Scientist: One target lysine stands out, hydrogen-bonded to the backbone of an antibody light-chain loop. It belongs to sperm-specific class P protein 34 from Rhabditida.

The target sequence is: MINVDPPTGNYPATGGNSTHNITSESDSRLAFKVKSSNNEHYRVRPVYGFVDAKGKSKLDINRLPGPPKEDKIVIQYAEVPAEETDPMAPFKAGAQQGEIIVKLIAA

The starting antibody Fv is: VH: EVQLQQSGPELVKPGASVKVSCKASGYRFTILNIYWVKQNHGESLEWIAYIKSGNGEAFYNQKFQGKATVTLDKSSSTAFMHLNSLTSEDSAVYYCARFIFDGSFWGQGTLVTVSA VL: QAVVTQESALTTSPGETVTLTCRSSTGAIATDYMPNWVQEKPDHLFSGLIGVLDERAPGVPARFSGSLTGDKAVLTITGAQTEDEAIYFCALRTPKFAVFGGGTKLTVL

This is the structural model for those sequences.
């Protein structure tokens, strides 16, 4: 189980940044993949990463200038072995344990 | 590649129960979310439930609460759907499916026929 | 519960571009749902075409693309072929549930 705090990104349409904590309630290490519905106006870092069991990881979102709009980030996650070094590996194999949506609101 | 193999067709009487199986092969079973879908005569699809193979947490379409129960067995990499108190309206093809980031993969379907 | 609406039937010809649409009665697709597109060919042969945020499934021809236009999920077939004759379902998913549209029967003449 992954949670994201804050669960919504809010930005001026002219641009801004937000930092979110991805927190895990899982007993297993997780890999995650982050994808935006609007790659023209949003940059995310990192796009792939890990979160340790019961740990947290940071997600930075940057809104570029553009018209007011509602969008989303989808974060997919999957269990990985402790020795896995490539966070992309489970997703290339079509594996996932779940997803979470982060709303993005620019006004 | 992950594959889903379902149990064979069922012919049952009204009031009976049926248990449909869905065996997964491929990557680690515990990282799969298994969706159960009913295809009605008339070709429409209805989502029944899904179950997270990692922790067994299940989510149900309200329409199927009390009708369907989904479970899993991690040791055999198999998900199950139990349908109780069957009527002719439950006659359908039932699918297990997994939805991933770049598409979906479907079992072959299980025909359930409820006939007096 | 949400209702997902699709065209019931569309007819096109080989080489033409056709668009299939998918709408929700509740929530905004842009923020609330992950649209997925599924193809059903004769005798219950289901294939997932388009996944989360319009990712095309492996092996799916490039003529299939997903998009979001005016808060409708759209499947576009650019240069339709006779083998594209099928039923196309839109599934609007959240992390907790899925709702299917009624399906669009595409005829390619």
């Amino acid at each position: 189980m992954i949670n994201v705090d804050p669960p919504t990104g809010n930005y001026p349409a002219t641009g801004g940044n937000s930092t979110h904590n991805i927190t895990s309630e899982s007993d297993s290490r997780l890999a995650f993949k982050v994808k935006s519905s609007n790659n023209e106006h949003y940059r995310v870092r990192p796009v792939y990463g890990f979160v340790d069991a019961k740990g947290k990881s940071k997600l930075d979102i940057n809104r570029l200038p553009g018209p007011p709009k509602e969008d989303k980030i989808v974060i997919q996650y999957a269990e990985v072995p402790a020795e896995e070094t490539d966070p992309m590996a489970p997703f290339k194999a079509g594996a996932q344990q779940g997803e979470i949506i982060v709303k993005l609101i620019a006004a | 590649e992950v594959q889903l193999q379902q149990s064979g067709p069922e012919l049952v009487k009204p009031g009976a129960s049926v248990k449909v199986s869905c065996k997964a092969s491929g990557y680690r079973f515990t990282i799969l979310n298994i969706y159960w879908v009913k295809q009605n005569h008339g070709e429409s699809l209805e989502w029944i439930a899904y179950i997270k193979s990692g922790n067994g947490e299940a989510f149900y379409n309200q329409k199927f609460q009390g009708k369907a129960t989904v479970t899993l067995d991690k040791s055999s990499s198999t998900a199950f759907m139990h349908l109780n108190s069957l009527t002719s309206e439950d006659s359908a093809v039932y699918y297990c499916a997994r939805f991933i980031f770049d598409g979906s993969f479907w079992g072959q379907g299980t025909l359930v026929t409820v006939s007096a | 519960q949400a209702v997902v609406t699709q065209e019931s039937a569309l007819t096109t010809s080989p080489g033409e571009t056709v668009t299939l649409t998918c709408r929700s009665s509740t929530g905004a697709i842009a923020t609330d749902y992950m649209p997925n597109w599924v193809q059903e060919k004769p005798d219950h042969l289901f294939s997932g075409l388009i996944g989360v945020l319009d990712e095309r499934a492996p092996g799916v021809p490039a003529r299939f693309s997903g998009s979001l236009t005016g808060d409708k999920a759209v499947l576009t077939i650019t240069g339709a072929q006779t083998e594209d004759e099928a039923i196309y379902f839109c599934a609007l998913r959240t992390p907790k549930f899925a709702v299917f549209g009624g399906g669009t029967k595409l005829t390619v003449l």

Colleague: That is Lys72, held by L:Ile29, L:Ala30 and L:Tyr33. H: and L: mark the heavy and light chains, each numbered sequentially, and unprefixed residues are the target's. Every structure and outcome here is computed, with no laboratory measurement.

Scientist: Would H:K52D, in CDR-H2, bind better or worse than the starting design?

Colleague: Far worse, by prediction. H:Lys52 only grazes Met1, Tyr77 and Gln97, yet aspartate leaves no reliable binding arrangement. Lost reach or reversed charge may matter, but such faint contacts don't settle it.

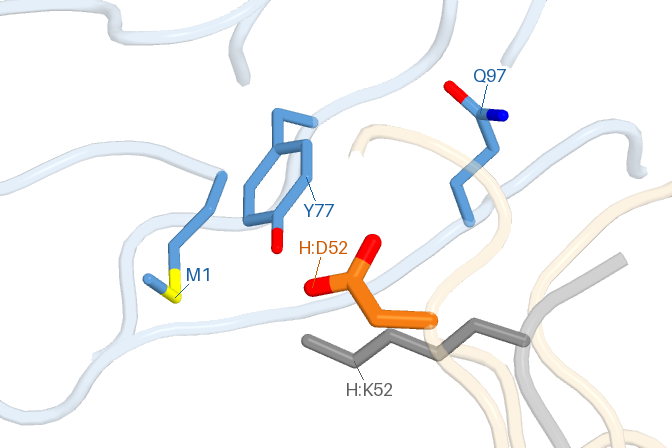
H:K52D near Met1, Tyr77 and Gln97, with the old side chain gray, the new one orange and target residues blue. The close-ups each come from a single predicted structure, whose polar contacts are dashed; the discussion ignores those that don't recur across predictions.

Scientist: Does L:A30Q, in CDR-L1, hold the target more firmly?

Colleague: No, much less firmly in the model. L:Ala30 bonds to Lys72 through its backbone, and with glutamine the complex becomes uncertain. A longer side chain may crowd that close approach.

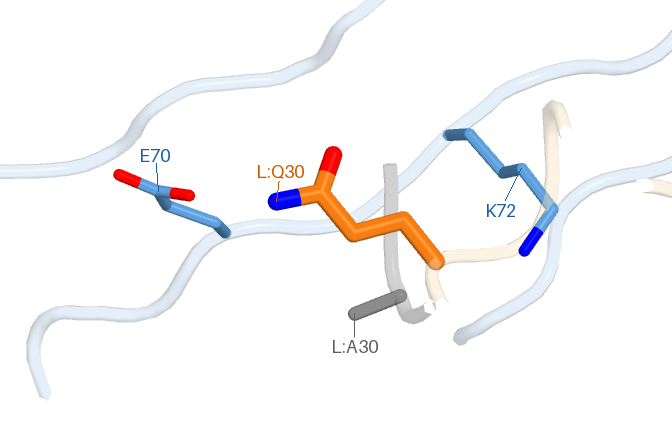
L:A30Q overlaid on the earlier pose, beside Glu70 and Lys72.

Scientist: Is L:A30M a help or a hindrance?

Colleague: A large predicted hindrance. Again, no dependable complex replaces the one with the Lys72 bond. Methionine is nonpolar where glutamine is polar, so size looks like the shared problem.

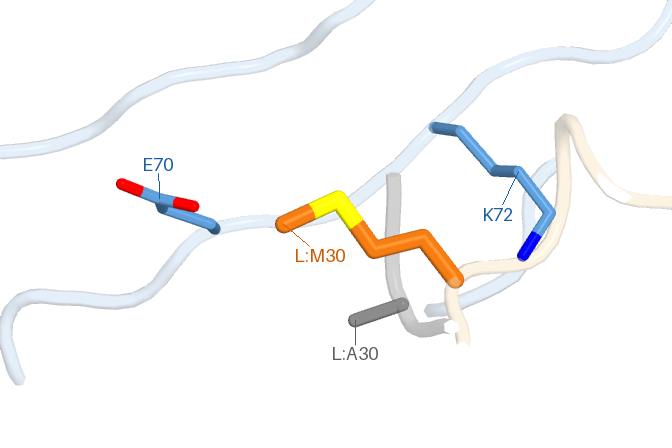
L:A30M overlaid on the earlier pose, beside Glu70 and Lys72.

Scientist: How does L:D32E, in the same loop, compare?

Colleague: Predicted binding is far worse. L:Asp32 forms a salt bridge with Lys103, while the glutamate candidate has no trustworthy placement. The charge is unchanged, so the extra methylene probably spoils the geometry.

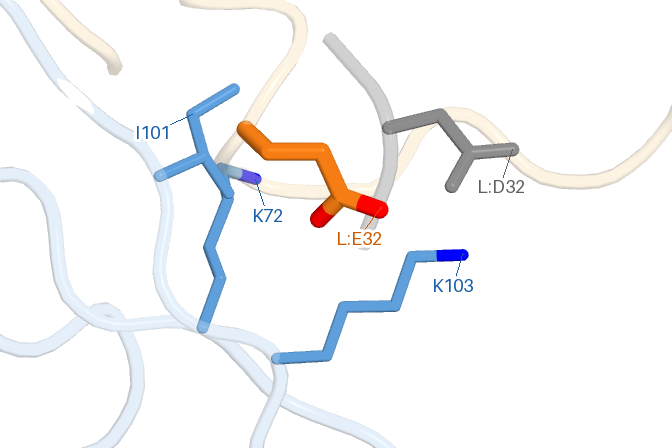
L:D32E overlaid on the earlier pose, near Lys72, Ile101 and Lys103.

Scientist: Does L:A57M, in CDR-L2, tighten the grip?

Colleague: No, the modelled grip is about the same. Neither residue keeps contact with the target. Heavy-chain contacts appear elsewhere, including a salt bridge from H:Arg28 to Glu84, without a net benefit. The starting design remains the current lead.

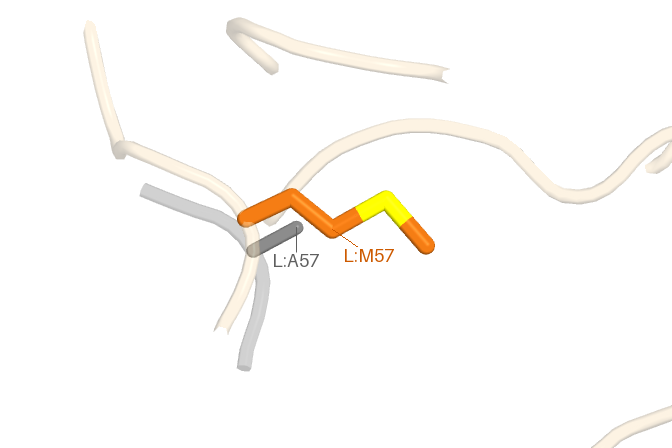
L:A57M, with no target residue close enough to draw.

Scientist: What is your verdict on L:T31Y, in CDR-L1?

Colleague: A major hindrance, as computed. L:Thr31 rests against Glu70, Asp71 and Lys103, and tyrosine leaves the binding arrangement unresolved. An aromatic ring may be too bulky for this charged patch.

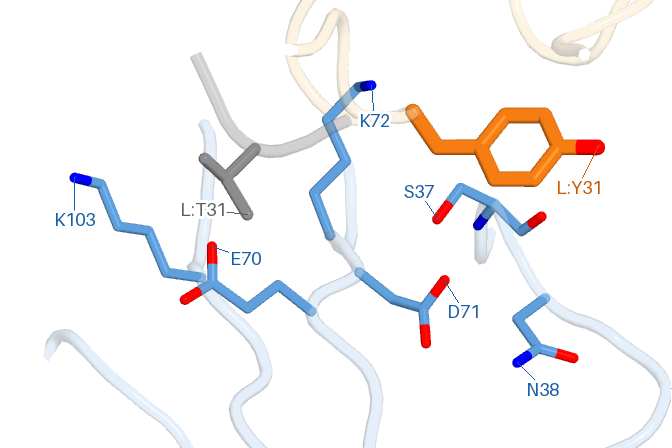
L:T31Y overlaid on the earlier pose, with Glu70, Asp71, Lys72 and Lys103 among its neighbours.

Scientist: Would L:Y33A bind better or worse?

Colleague: Far worse, the prediction says. L:Tyr33 bonds to Lys72 through its backbone, which alanine could also do, yet no convincing complex emerges. Perhaps the ring supports the loop's shape.

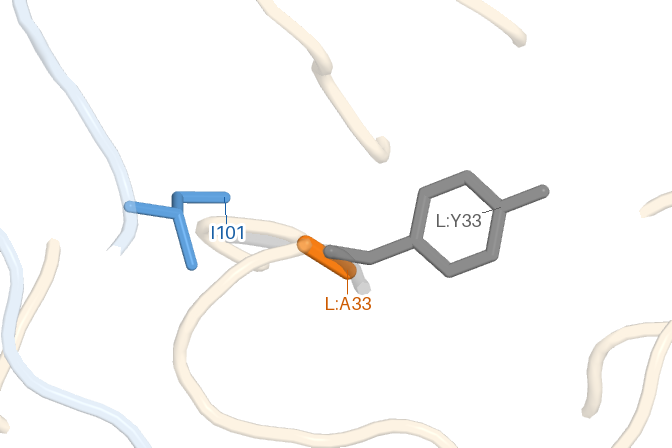
L:Y33A overlaid on the earlier pose, near Ile101.

Scientist: Is the target held more firmly with L:A30D?

Colleague: No, the expected hold is much weaker. Aspartate could in principle pair with Lys72, but the arrangement containing alanine's backbone bond gives way to an uncertain one. Polar, nonpolar and acidic replacements all lose, suggesting that this position needs to stay small.

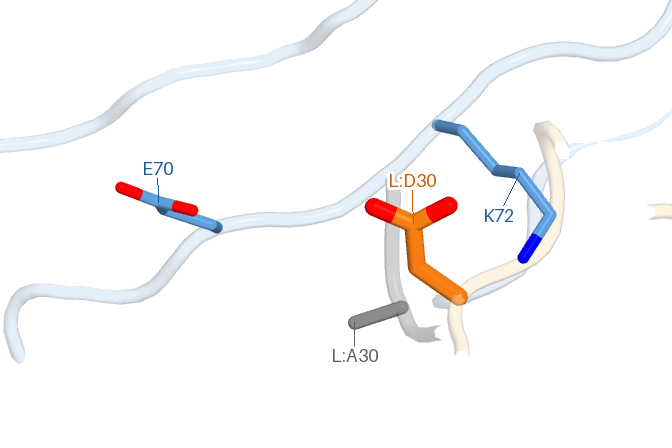
L:A30D overlaid on the earlier pose, beside Glu70 and Lys72.

Scientist: Does H:F29Y, in CDR-H1, help or hinder?

Colleague: It helps predicted binding and becomes the current lead. H:Phe29 has no lasting target contact, whereas tyrosine brushes Glu79, and H:Arg98 gains a hydrogen bond to the Gln96 backbone. The added hydroxyl may suit the polar surroundings, though the benefit could be indirect.

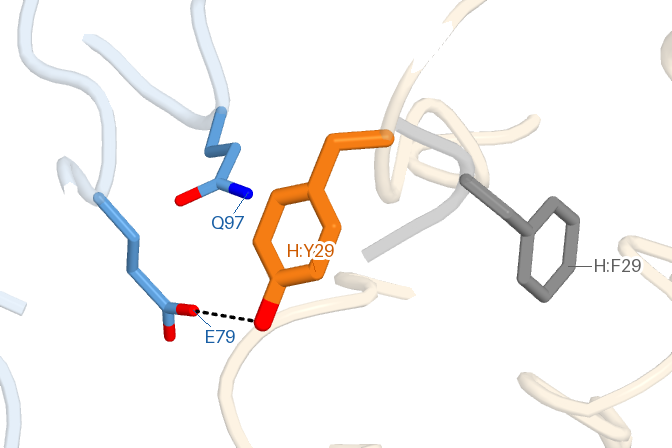
H:F29Y near Glu79 and Gln97, with the old binder overlaid on the new pose.

Scientist: How does H:L32G, in that loop, compare with the current lead?

Colleague: It is predicted to bind worse. H:Leu32 makes no persistent contact, and glycine only skims Gln96 and Gln97. H:Thr30 gains a hydrogen bond to Glu79, but L:Pro95 loses its packing against Glu99 and Ile101. Leucine may brace the loop from within.

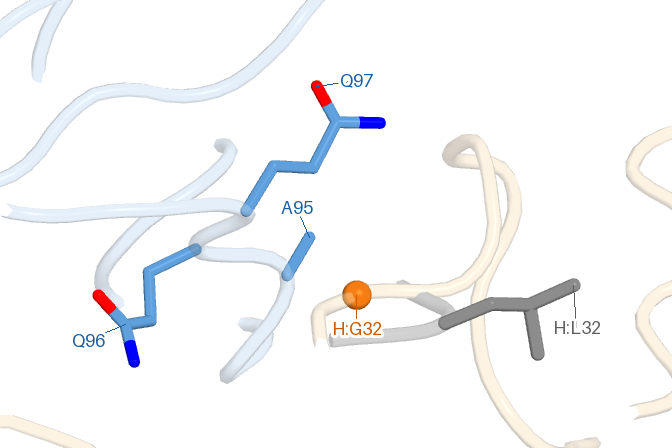
H:L32G near Ala95, Gln96 and Gln97, with the old binder overlaid on the new pose.

Scientist: Does L:D32Q give a firmer hold?

Colleague: No, a looser one in the model. The Lys103 salt bridge gives way to a glancing contact with Ile101, although H:Phe101 picks up Lys33. Since glutamate also loses, aspartate's short reach probably matters alongside its charge.

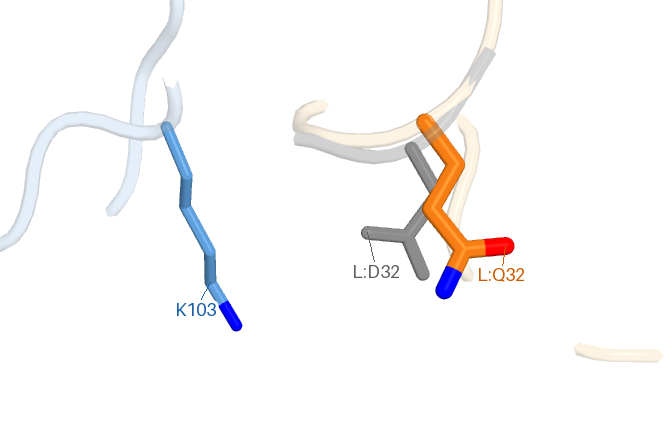
L:D32Q beside Lys103.

Scientist: And L:M34R, in CDR-L1: help or hindrance?

Colleague: A severe hindrance to computed binding. L:Met34 lies against Val74, Glu99 and Ile101, and arginine yields no credible complex. Even with Glu99 nearby, burying a charge against valine and isoleucine is likely to be costly.

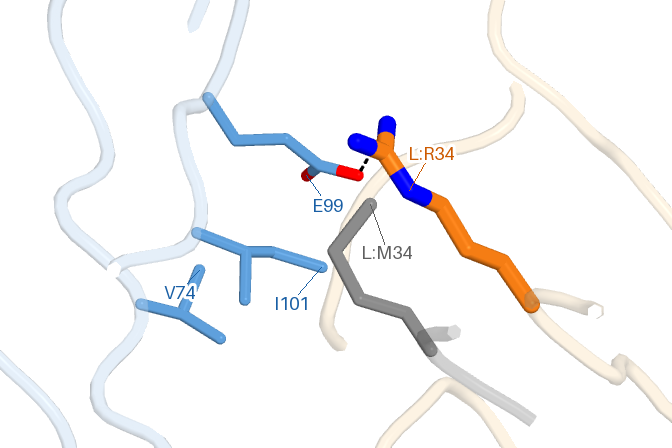
L:M34R beside Val74, Glu99 and Ile101.

Scientist: Would H:R98P, in CDR-H3, do better or worse?

Colleague: Worse, by prediction. H:Arg98 hydrogen-bonds to the backbone of Gly94 and Gln96, while proline has no donor and makes no stable contact. The antibody shifts, gaining a salt bridge from L:Glu55 to Lys33 but losing the bond from L:Ile29 to Lys72 and the packing of H:Phe101 against Lys35 and Gln76.

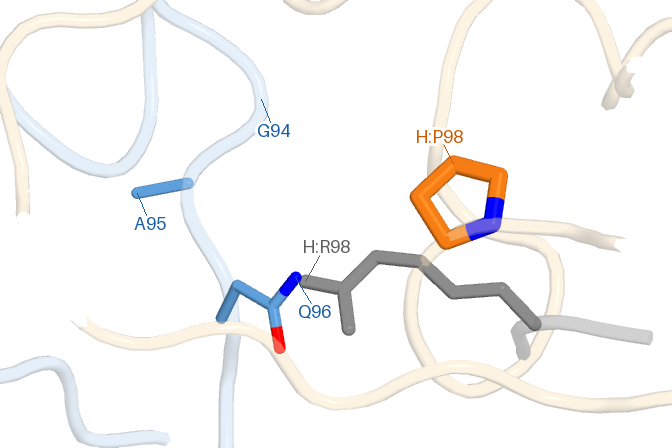
H:R98P beside Gly94, Ala95 and Gln96.

Scientist: Does H:G54L, in CDR-H2, bind the target more firmly?

Colleague: Yes, more firmly in the model, and it joins H:F29Y in the current lead. Glycine scarcely reaches Glu79, whereas leucine settles against both Tyr77 and Glu79. It seems to fill vacant space, with the aromatic ring offering a suitable nonpolar partner.

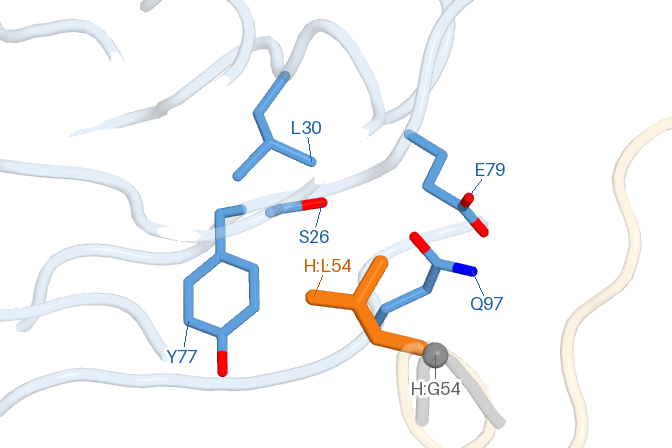
H:G54L among Ser26, Leu30, Tyr77, Glu79 and Gln97.

Scientist: What about H:N55E next door, help or hindrance?

Colleague: A predicted help, so it is carried forward too. H:Asn55 has no consistent contact, but glutamate lies against Tyr77 and hydrogen-bonds to it. The longer side chain plausibly brings an acceptor within reach, outweighing the lost packing of H:Tyr29 against Pro81.

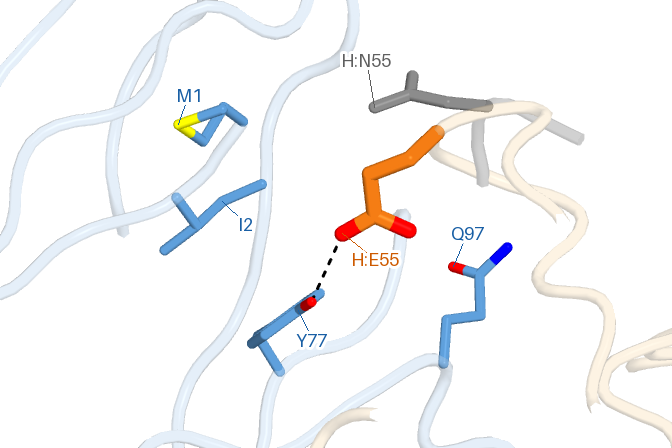
H:N55E near Met1, Ile2, Tyr77 and Gln97.

Scientist: Would H:R98N improve on the current lead?

Colleague: No, its predicted binding is far worse. Arginine's backbone bonds with Gly94 and Gln96 fade to light touches. H:Asn33 gains a bond to Gln96, but H:Lys52 and H:Glu55 lose theirs to Tyr77. Taken with proline, this suggests that the target loop needs a long hydrogen-bond donor.

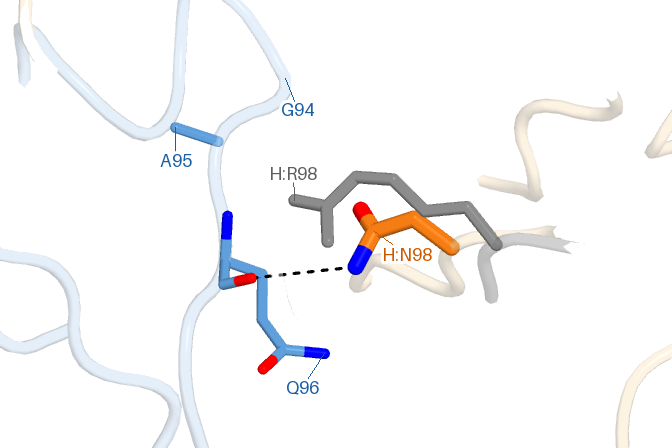
H:R98N beside Gly94, Ala95 and Gln96.

Scientist: Does L:P95L, in CDR-L3, strengthen the hold?

Colleague: No, the computed hold is much weaker. Leucine meets Glu99 and Ile101 just as proline does, but the antibody repositions. H:Val2 gains contact with Ala93 and Ala95, while the bonds from H:Lys52 to Tyr77 and from L:Ile29 to Lys72 disappear. Proline's compact, rigid ring may help set the binding angle.

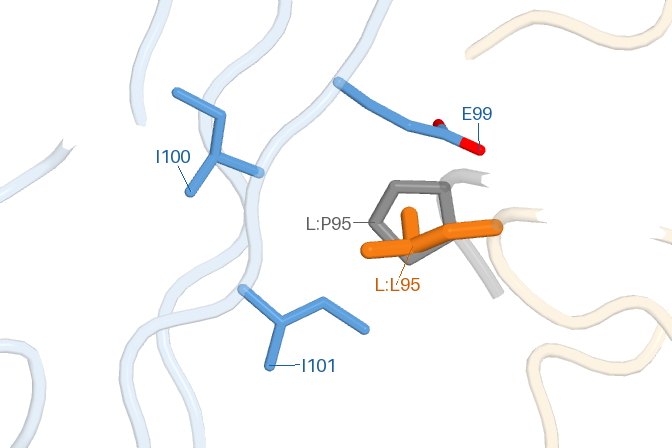
L:P95L beside Glu99, Ile100 and Ile101.

Scientist: Is L:D54G, in CDR-L2, a help or a hindrance?

Colleague: A large hindrance in the prediction. Neither residue stays in contact with the target, but neighbouring L:Leu53 loses Val74, and heavy-chain packing rearranges. Glycine may loosen the loop, though the contacts don't fully explain so large a drop.

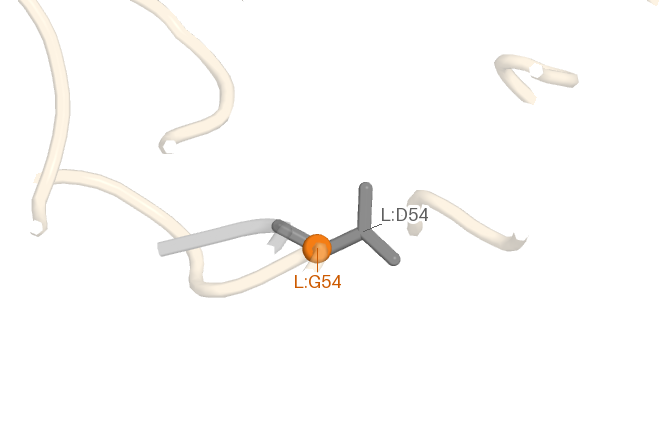
L:D54G, with no target residue close enough to draw.

Scientist: Which design is best overall?

Colleague: The one combining H:F29Y, H:G54L and H:N55E. It is predicted to bind far better than the start, with a confidently modelled interface.

Its sequence is: VH: EVQLQQSGPELVKPGASVKVSCKASGYRYTILNIYWVKQNHGESLEWIAYIKSLEGEAFYNQKFQGKATVTLDKSSSTAFMHLNSLTSEDSAVYYCARFIFDGSFWGQGTLVTVSA VL: QAVVTQESALTTSPGETVTLTCRSSTGAIATDYMPNWVQEKPDHLFSGLIGVLDERAPGVPARFSGSLTGDKAVLTITGAQTEDEAIYFCALRTPKFAVFGGGTKLTVL

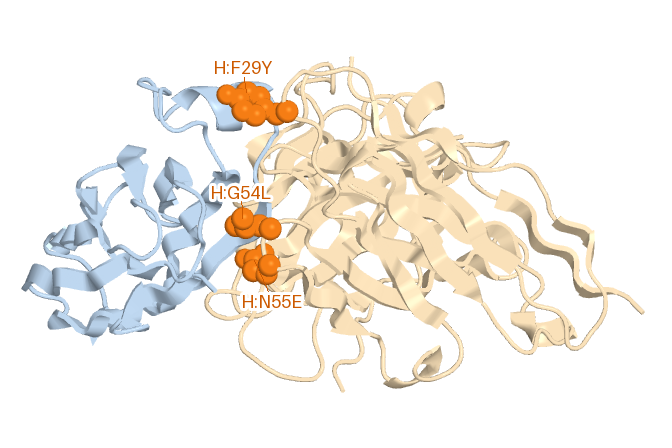
The final complex, with the target pale blue, the binder pale orange and the side chains that differ from the start as orange spheres.

Scientist: So what does this target want from a binder?

Colleague: On the light chain, the predictions favor a closely fitted CDR-L1, with its backbone bonded to Lys72, small residues at L:Ala30 and L:Thr31, and the ring of L:Tyr33 retained. Short, acidic L:Asp32 pairs with Lys103. Nonpolar L:Met34, L:Val52 and L:Leu53 cover Val74, and L:Pro95 rests on Glu99 and Ile101. L:Glu55 and L:Arg93 supply opposite charges to Lys35 and Glu99, though neither is varied here.

On the heavy chain, they favor the long donor H:Arg98 for the backbone of Gly94 and Gln96, and aromatic H:Tyr29, which ends up against Pro90, Ala93 and Ala95. Around Tyr77 they favor nonpolar bulk from H:Leu54, which also reaches Leu30, Glu79 and Gln97, with hydrogen bonds from H:Lys52 and H:Glu55.

They disfavor enlarging the residues beside Lys72, putting a positive charge at L:Met34, replacing the lysine or arginine on the heavy chain's contact face with the shorter residues tried, and introducing glycine at H:Leu32 or L:Asp54, which seem to matter without touching the target.